A tryptophan beside a proline marks this site on the target, a DUF1440 domain-containing protein. Nearby lie a glycine-rich loop and a helix bearing an arginine.

Target sequence: MSRRTTVPEQPARPFPVGTWVLYGCGAGLLGVAAMTVGEKIEQYFTGRPSSYVPAHTLERLLSFPTRPDNERFGLNMAMHYGQGAVAAVIRAFMSVNGIRGPFADFMFISVRLMIDQTLENWTGVGAPPWTWPVNEQIIDVLHKAVYAFVTGYFTDRWLQ

Starting 94-residue minibinder: MSKIEKYIERTKEAIELLKELPSEYQFEFRQESFMLEFDFKEKNKGDEEAIEKALEITEEAIEALKKLPKKEAKEFIKKKIEEYKAFVEEELAQ

Here is the predicted structure of the unmutated complex.
């Protein structure tokens, strides 16, 4: 009677890196689209101008020449969507490792805020958030919540 | 007291006066002043002439906040914030 060789139990195969990174970016683009709609609705009622902080941040990260805000729309949209897509890779990583659901989405709000605020402060574009008016802090958190919950909805569904 | 220290003190004064205006003006002014302050202090970029020009714009904003009715001050400050943003962007592009 042959002795059964015990093969070590293999860990569950993860999604291929390219697959969950791509799904993360896609979910992030959808999350940013939802956040952008929410921003436009909020701005319609409040009259707040659009922020060009993303464009400034990208200019400093890549050493691009500084431009007037009226010439930055394309750059601003590229950073706005690109940053959201890249940050969503973190949420995709959470999904593939079993960190899912509304609590994970709530945690992702904090992750997205920390990334944005660190990057903006480190490049010298954005003042520390505790120096902002309270209304601006609340608005920023609400917009990032829309982004985080929409992004997490898709990463959780796509990366089961 | 150095000119950068004078600039920081006047900026704090302006921010306190701006608290009576809608939050978007406070936010834009804080962000633009932080950009200039950061580059002057951290990157040793800019000069005393640039800081003096920034102070001049800030002083005009402070005067408008003190003299004009709230509604008229809003439009004047909106203009000054755009002027300040343009100045900061031009100065930092060098």
């Amino acid at each position: 009677m042959s002795r059964r060789t015990t093969v070590p139990e293999q860990p569950a195969r993860p999604f291929p890196v390219g697959t969950w990174v791509l799904y993360g970016c896609g979910a992030g683009l959808l999350g940013v689209a939802a956040m952008t709609v929410g921003e436009k609705i909020e701005q319609y009622f409040t009259g707040r101008p659009s922020s060009y902080v993303p464009a400034h941040t990208l200019e400093r990260l890549l050493s691009f020449p500084t431009r007037p805000d009226n010439e930055r729309f394309g750059l601003n949209m590229a950073m706005h969507y690109g940053q959201g897509a890249v940050a969503a890779v973190i949420r995709a990583f959470m999904s593939v490792n079993g960190i899912r659901g509304p609590f994970a989405d709530f945690m992702f709000i904090s992750v997205r805020l920390m990334i944005d605020q660190t990057l903006e402060n480190w490049t010298g574009v954005g003042a520390p958030p505790w120096t902002w008016p309270v209304n601006e802090q609340i608005i920023d958190v609400l917009h990032k919540a829309v982004y985080a919950f929409v992004t997490g909805y898709f990463t959780d569904r796509w990366l089961q | 007291m150095s000119k950068i220290e004078k600039y920081i003190e006047r900026t704090k004064e302006a921010i306190e006066l701006l608290k009576e205006l809608p939050s978007e003006y406070q936010f834009e002014f804080r962000q633009e002043s932080f950009m200039l302050e950061f580059d002057f202090k951290e990157k040793n970029k800019g000069d005393e002439e640039a800081i003096e020009k920034a102070l001049e714009i800030t002083e005009e904003a402070i005067e408008a906040l003190k003299k004009l009715p709230k509604k008229e001050a809003k439009e004047f400050i909106k203009k000054k914030i755009e002027e300040y943003k343009a100045f900061v962007e031009e100065e930092l592009a060098q």

The binder's second helix makes most of the contacts, running from target W132 and P133, along the G124–P128 loop, to R60. All structures and outcomes here are computed predictions, and real binding may differ. Each design mutates the incumbent, the best binder so far, and replaces it only if predicted to be better.

## Design 1

Problem: Is F34I/M35H/D39E expected to keep, gain or lose binding?

Solution: It is likely to lose a great deal. In the incumbent, F34 lies along target G124–P128, M35 touches target V125, and D39 forms a salt bridge with target R60. The variant cannot be placed reliably, and no single mutation can be blamed.

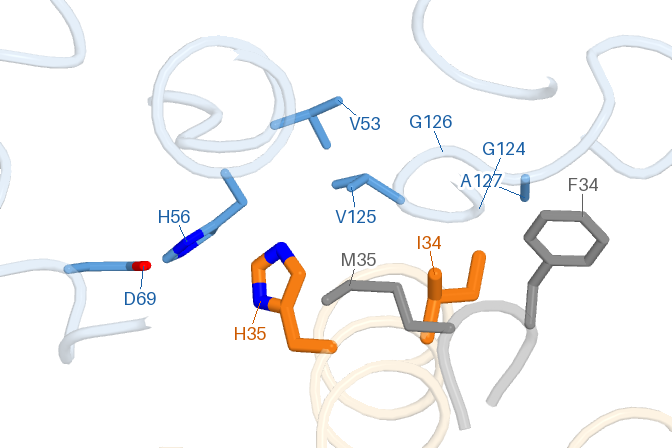
F34I and M35H near target V125 and A127, with old side chains gray, new ones orange and target residues blue. These views use one predicted model apiece and draw its polar contacts as dashes; only those that persist from model to model count as bonds in the text.

## Design 2

Problem: Comment on whether F38D favours or disfavours binding.

Solution: It disfavours predicted binding, leaving the docking uncertain. Binder F38 rests against target T123 and G124, a surface that a small, charged aspartate probably covers poorly.

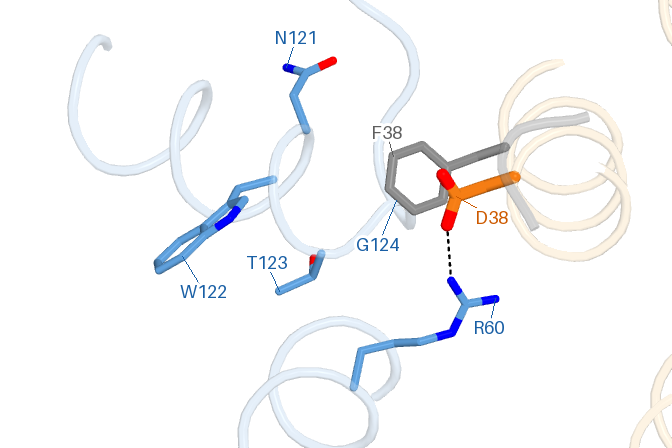
F38D beside target T123 and G124.

## Design 3

Problem: Does D39L/E89K make a better binder?

Solution: No, a worse one is predicted, with no dependable pose. Lysine might relieve repulsion between binder E89 and target D69, but leucine cannot form the salt bridge to target R60, which may matter more.

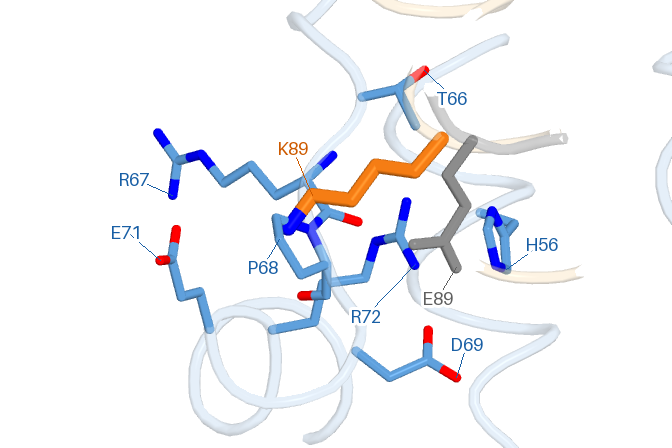
E89K, overlaid on the incumbent's pose, near target P68 and D69.

## Design 4

Problem: S23V/F27R and the incumbent bind about equally. True or false?

Solution: False; the variant is predicted to bind worse, and its placement is unclear. Both original residues touch target P133, and F27 also meets target W132 and E136. Arginine may replace that ring poorly, though valine could share the blame.

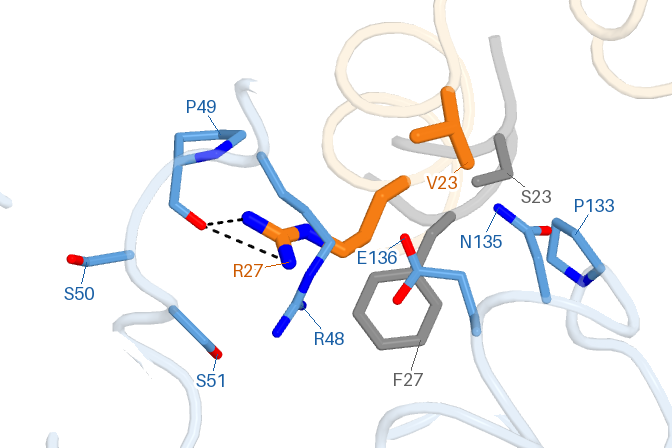
S23V/F27R near target P133 and E136.

## Design 5

Problem: Does F27H/E28G leave affinity intact?

Solution: No, predicted affinity drops, and no clear pose emerges. Histidine offers target W132 and P133 a smaller, more polar ring. Binder E28 only grazes target P49, but glycine could loosen the binder's helix.

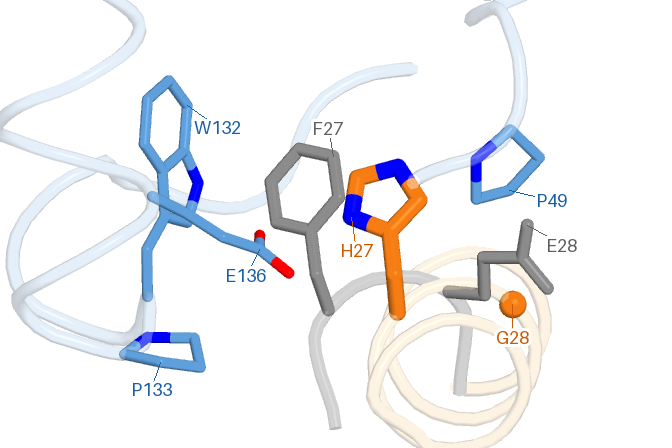
F27H/E28G near target P49 and W132.

## Design 6

Problem: Would you expect M35N/F38L to keep, gain or lose binding?

Solution: A large loss is expected. Binder M35 and F38 together cover target T123–V125. Smaller replacements, one of them polar, plausibly weaken this packing, although their contacts cannot be established.

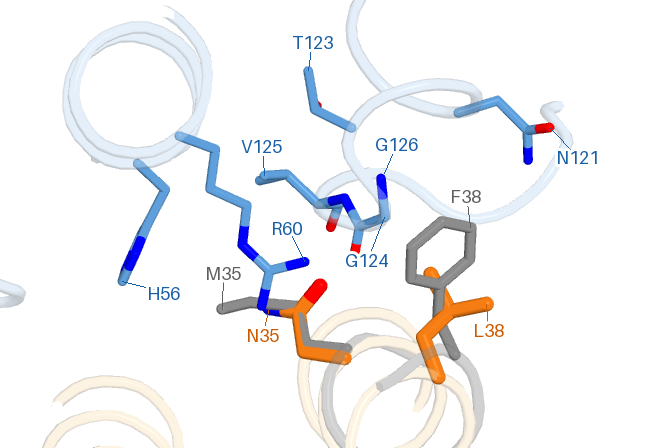
M35N/F38L, overlaid on the incumbent's pose, near target T123–V125.

## Design 7

Problem: Say whether R30Y/M35Y/D39A favours or disfavours binding.

Solution: It strongly disfavours modelled binding and gives no trustworthy pose. Binder R30 only brushes target A127 and T131. Losing the salt bridge to target R60, or crowding target V125 with tyrosine, could explain the result.

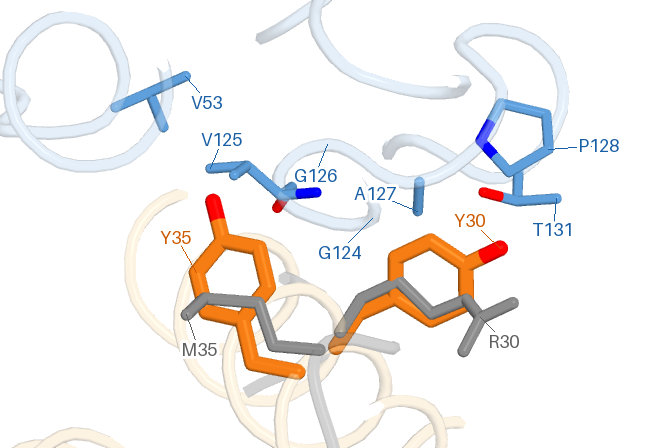
R30Y and M35Y, overlaid on the incumbent's pose, near target V125 and T131.

## Design 8

Problem: Does Q31I make this a better binder?

Solution: No, it is predicted to be far worse, with uncertain docking. Binder Q31 hydrogen-bonds to the backbone of target A127. Isoleucine's side chain cannot, which suggests that this bond helps anchor the helix.

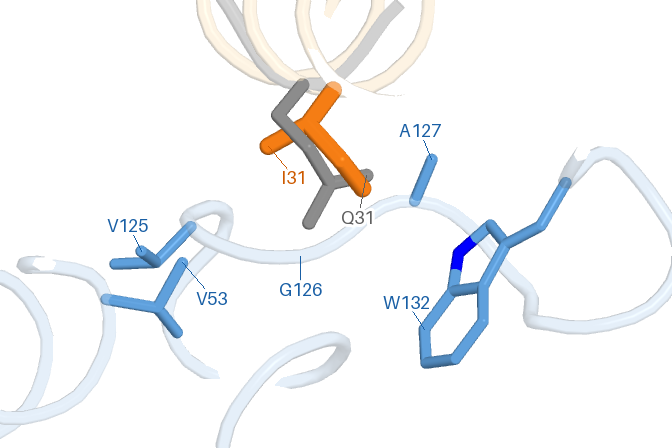
Q31I, overlaid on the incumbent's pose, near target A127.

## Design 9

Problem: F34Y/A93G binds about as well as the incumbent. True or false?

Solution: False; computed binding is worse, and the pose unresolved. Tyrosine adds a hydroxyl that may fit poorly against target G124–P128. Binder A93 hardly reaches target T66, though glycine might fray the binder's fourth helix.

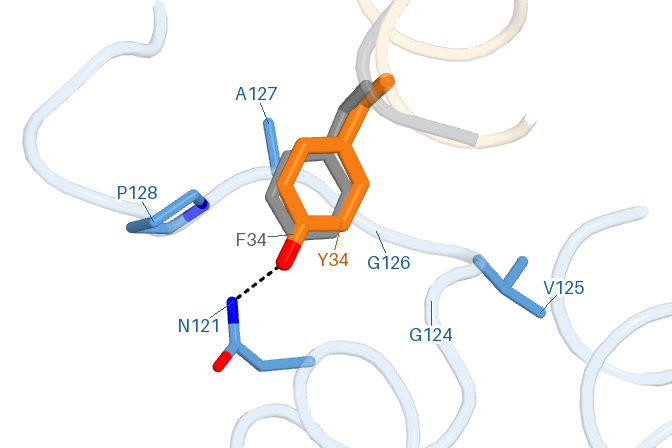
F34Y beside target G124–P128.

## Design 10

Problem: Does E24H leave affinity intact?

Solution: No, predicted affinity actually rises greatly, and this becomes the incumbent. Binder E24 only skims target E136, whereas H24 makes a backbone hydrogen bond with it and rests against target R48 and P49. Binder E28 also settles onto P49. Both the added packing and the removal of a negative charge near E136 may help.

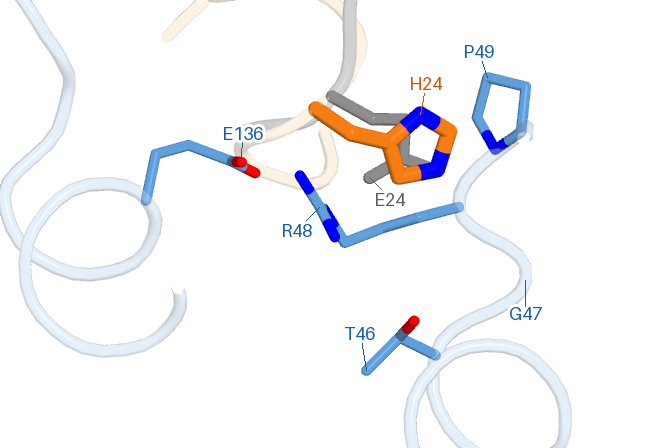
E24H near target R48, P49 and E136.

## Design 11

Problem: Is S23D/E28K/D39V likely to keep, gain or lose binding?

Solution: It is expected to lose heavily, with no reliable placement. Binder S23 hydrogen-bonds to target E136, which aspartate could repel. Valine forfeits the salt bridge to target R60, and lysine may disturb the contact with target P49.

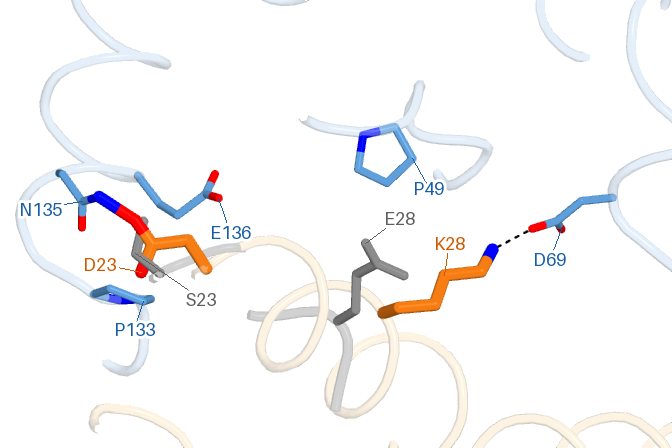
S23D and E28K near target P49 and E136.

## Design 12

Problem: Comment on whether F34W favours or disfavours binding.

Solution: It disfavours predicted binding. Tryptophan gains a hydrogen bond to the backbone of target G126 but loses contact with target V125. Fit along the loop seems to outweigh the extra bond.

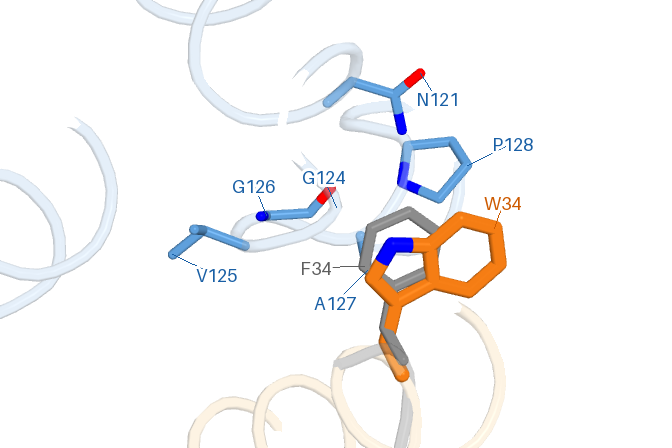
F34W beside target V125 and G126.

## Design 13

Problem: Does Q26W/E28V/M35H make a better binder?

Solution: No, the prediction is a worse one. Binder W26 adds contact with target W132, and H35 hydrogen-bonds to target R60. However, binder position 28 leaves target P49 and F34 slips off target V125, losses that may outweigh the gains.

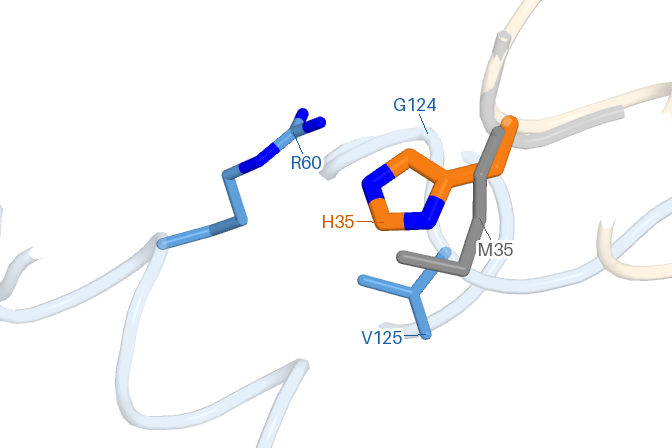
M35H near target R60 and V125.

## Design 14

Problem: F34D/K43E/L92F and the incumbent bind about equally. True or false?

Solution: False; predicted binding is far worse, with no settled pose. K43E removes a like charge near target R60, and L92F alters a residue touching target T66. Replacing the ring on target G124–P128 with a charge is the likeliest cause, though it is not isolated.

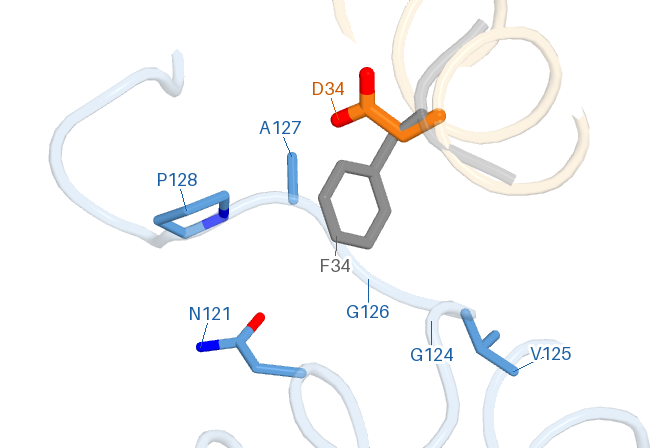
F34D beside target G124–P128.

## Design 15

Problem: Does L18F/F27Y leave affinity intact?

Solution: No, computed affinity increases, and both mutations carry forward. Binder Y27 keeps phenylalanine's contacts with target W132, P133 and E136, while position 18 has no steady contact before or after. Binder E28 and E89 lose packing, so the contacts do not explain the gain.

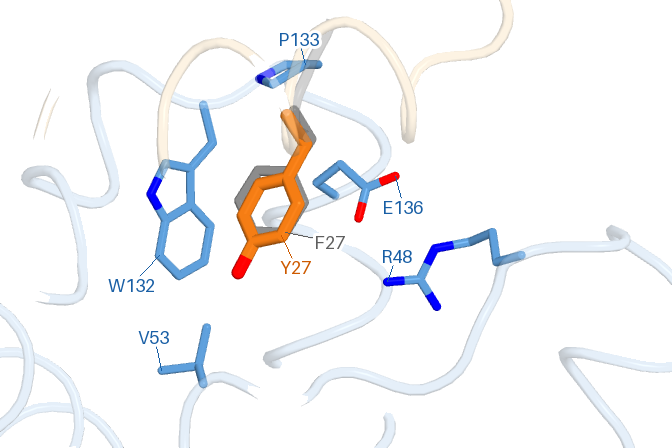
F27Y near target W132, P133 and E136.

## Design 16

Problem: Should we expect K12E/H24S/E32Y to keep, gain or lose binding?

Solution: A gain is expected, making this the incumbent. Binder position 32, previously without a steady partner, now hydrogen-bonds to target H56, and E89 regains target P68. Binder S24 retains only the contact with target P49, and position 12 stays off the interface. Tyrosine's reach may help, but it is not tested alone.

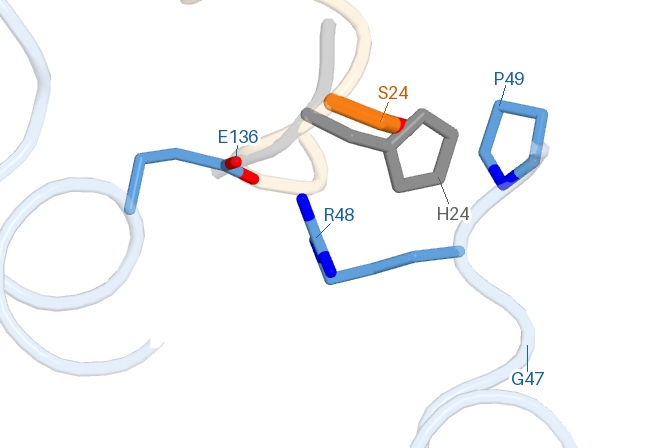
H24S near target R48 and P49.

## Design 17

Problem: Say whether M35Q/F38N/L92K favours or disfavours binding.

Solution: It strongly disfavours modelled binding. Binder Q35 and N38 gain hydrogen bonds to target H56 and the G124 backbone, respectively, but position 38 loses target T123. Binder position 92 trades packing against target T66 for a like charge near target R60. The new bonds apparently cannot compensate.

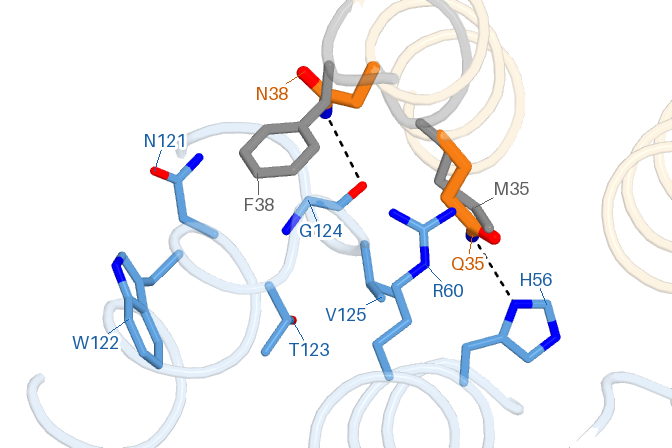
M35Q and F38N near target H56, T123 and G124.

## Design 18

Problem: Does F34A make this a better binder?

Solution: No, a far worse one is predicted. Phenylalanine spans target G124–P128, whereas alanine reaches only A127. Glycines leave the loop's backbone exposed, which probably suits a broad, flat ring.

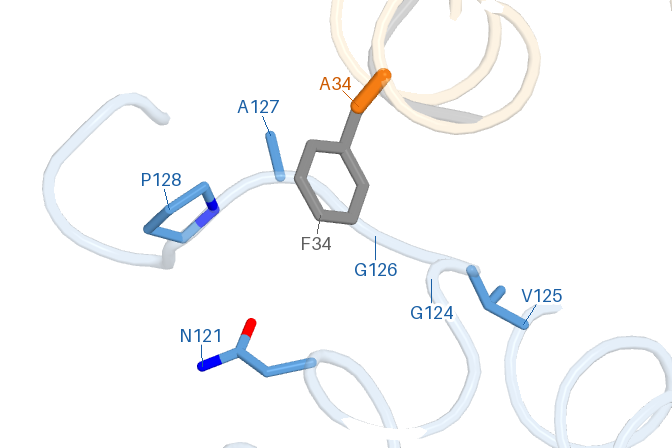
F34A beside target G124–P128.

## What the predictions favour

The best design overall carries K12E/L18F/E24S/F27Y/E32Y and is predicted to bind far better than the start.

Final sequence: MSKIEKYIERTEEAIELFKELPSSYQYEFRQYSFMLEFDFKEKNKGDEEAIEKALEITEEAIEALKKLPKKEAKEFIKKKIEEYKAFVEEELAQ

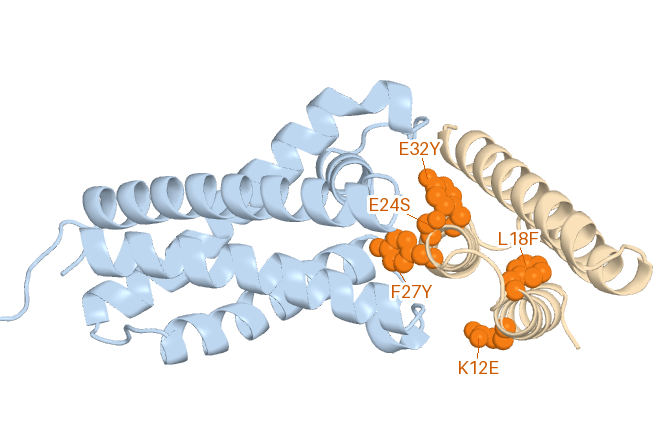
The final complex, with the target pale blue, the binder pale orange and side chains that differ from the start as orange spheres.

The predictions favour a binder helix that covers the target's glycine-rich loop. Single mutations give the firmest support to phenylalanine at binder position 34, where both alanine and tryptophan fall short, a hydrogen-bonding glutamine at 31, and phenylalanine over aspartate at 38. At 24, histidine beats glutamate, and serine serves in combination.

Evidence from combined mutations is less certain. It favours binder S23 near target E136, tyrosine or phenylalanine at 27 against target W132, Y32 reaching target H56, M35 on target V125, and D39 paired with target R60.

The predictions disfavour shrinking the rings that cover the loop or trading their packing for hydrogen bonds. More tentatively, they argue against adding negative charge beside target E136 or positive charge beside target R60.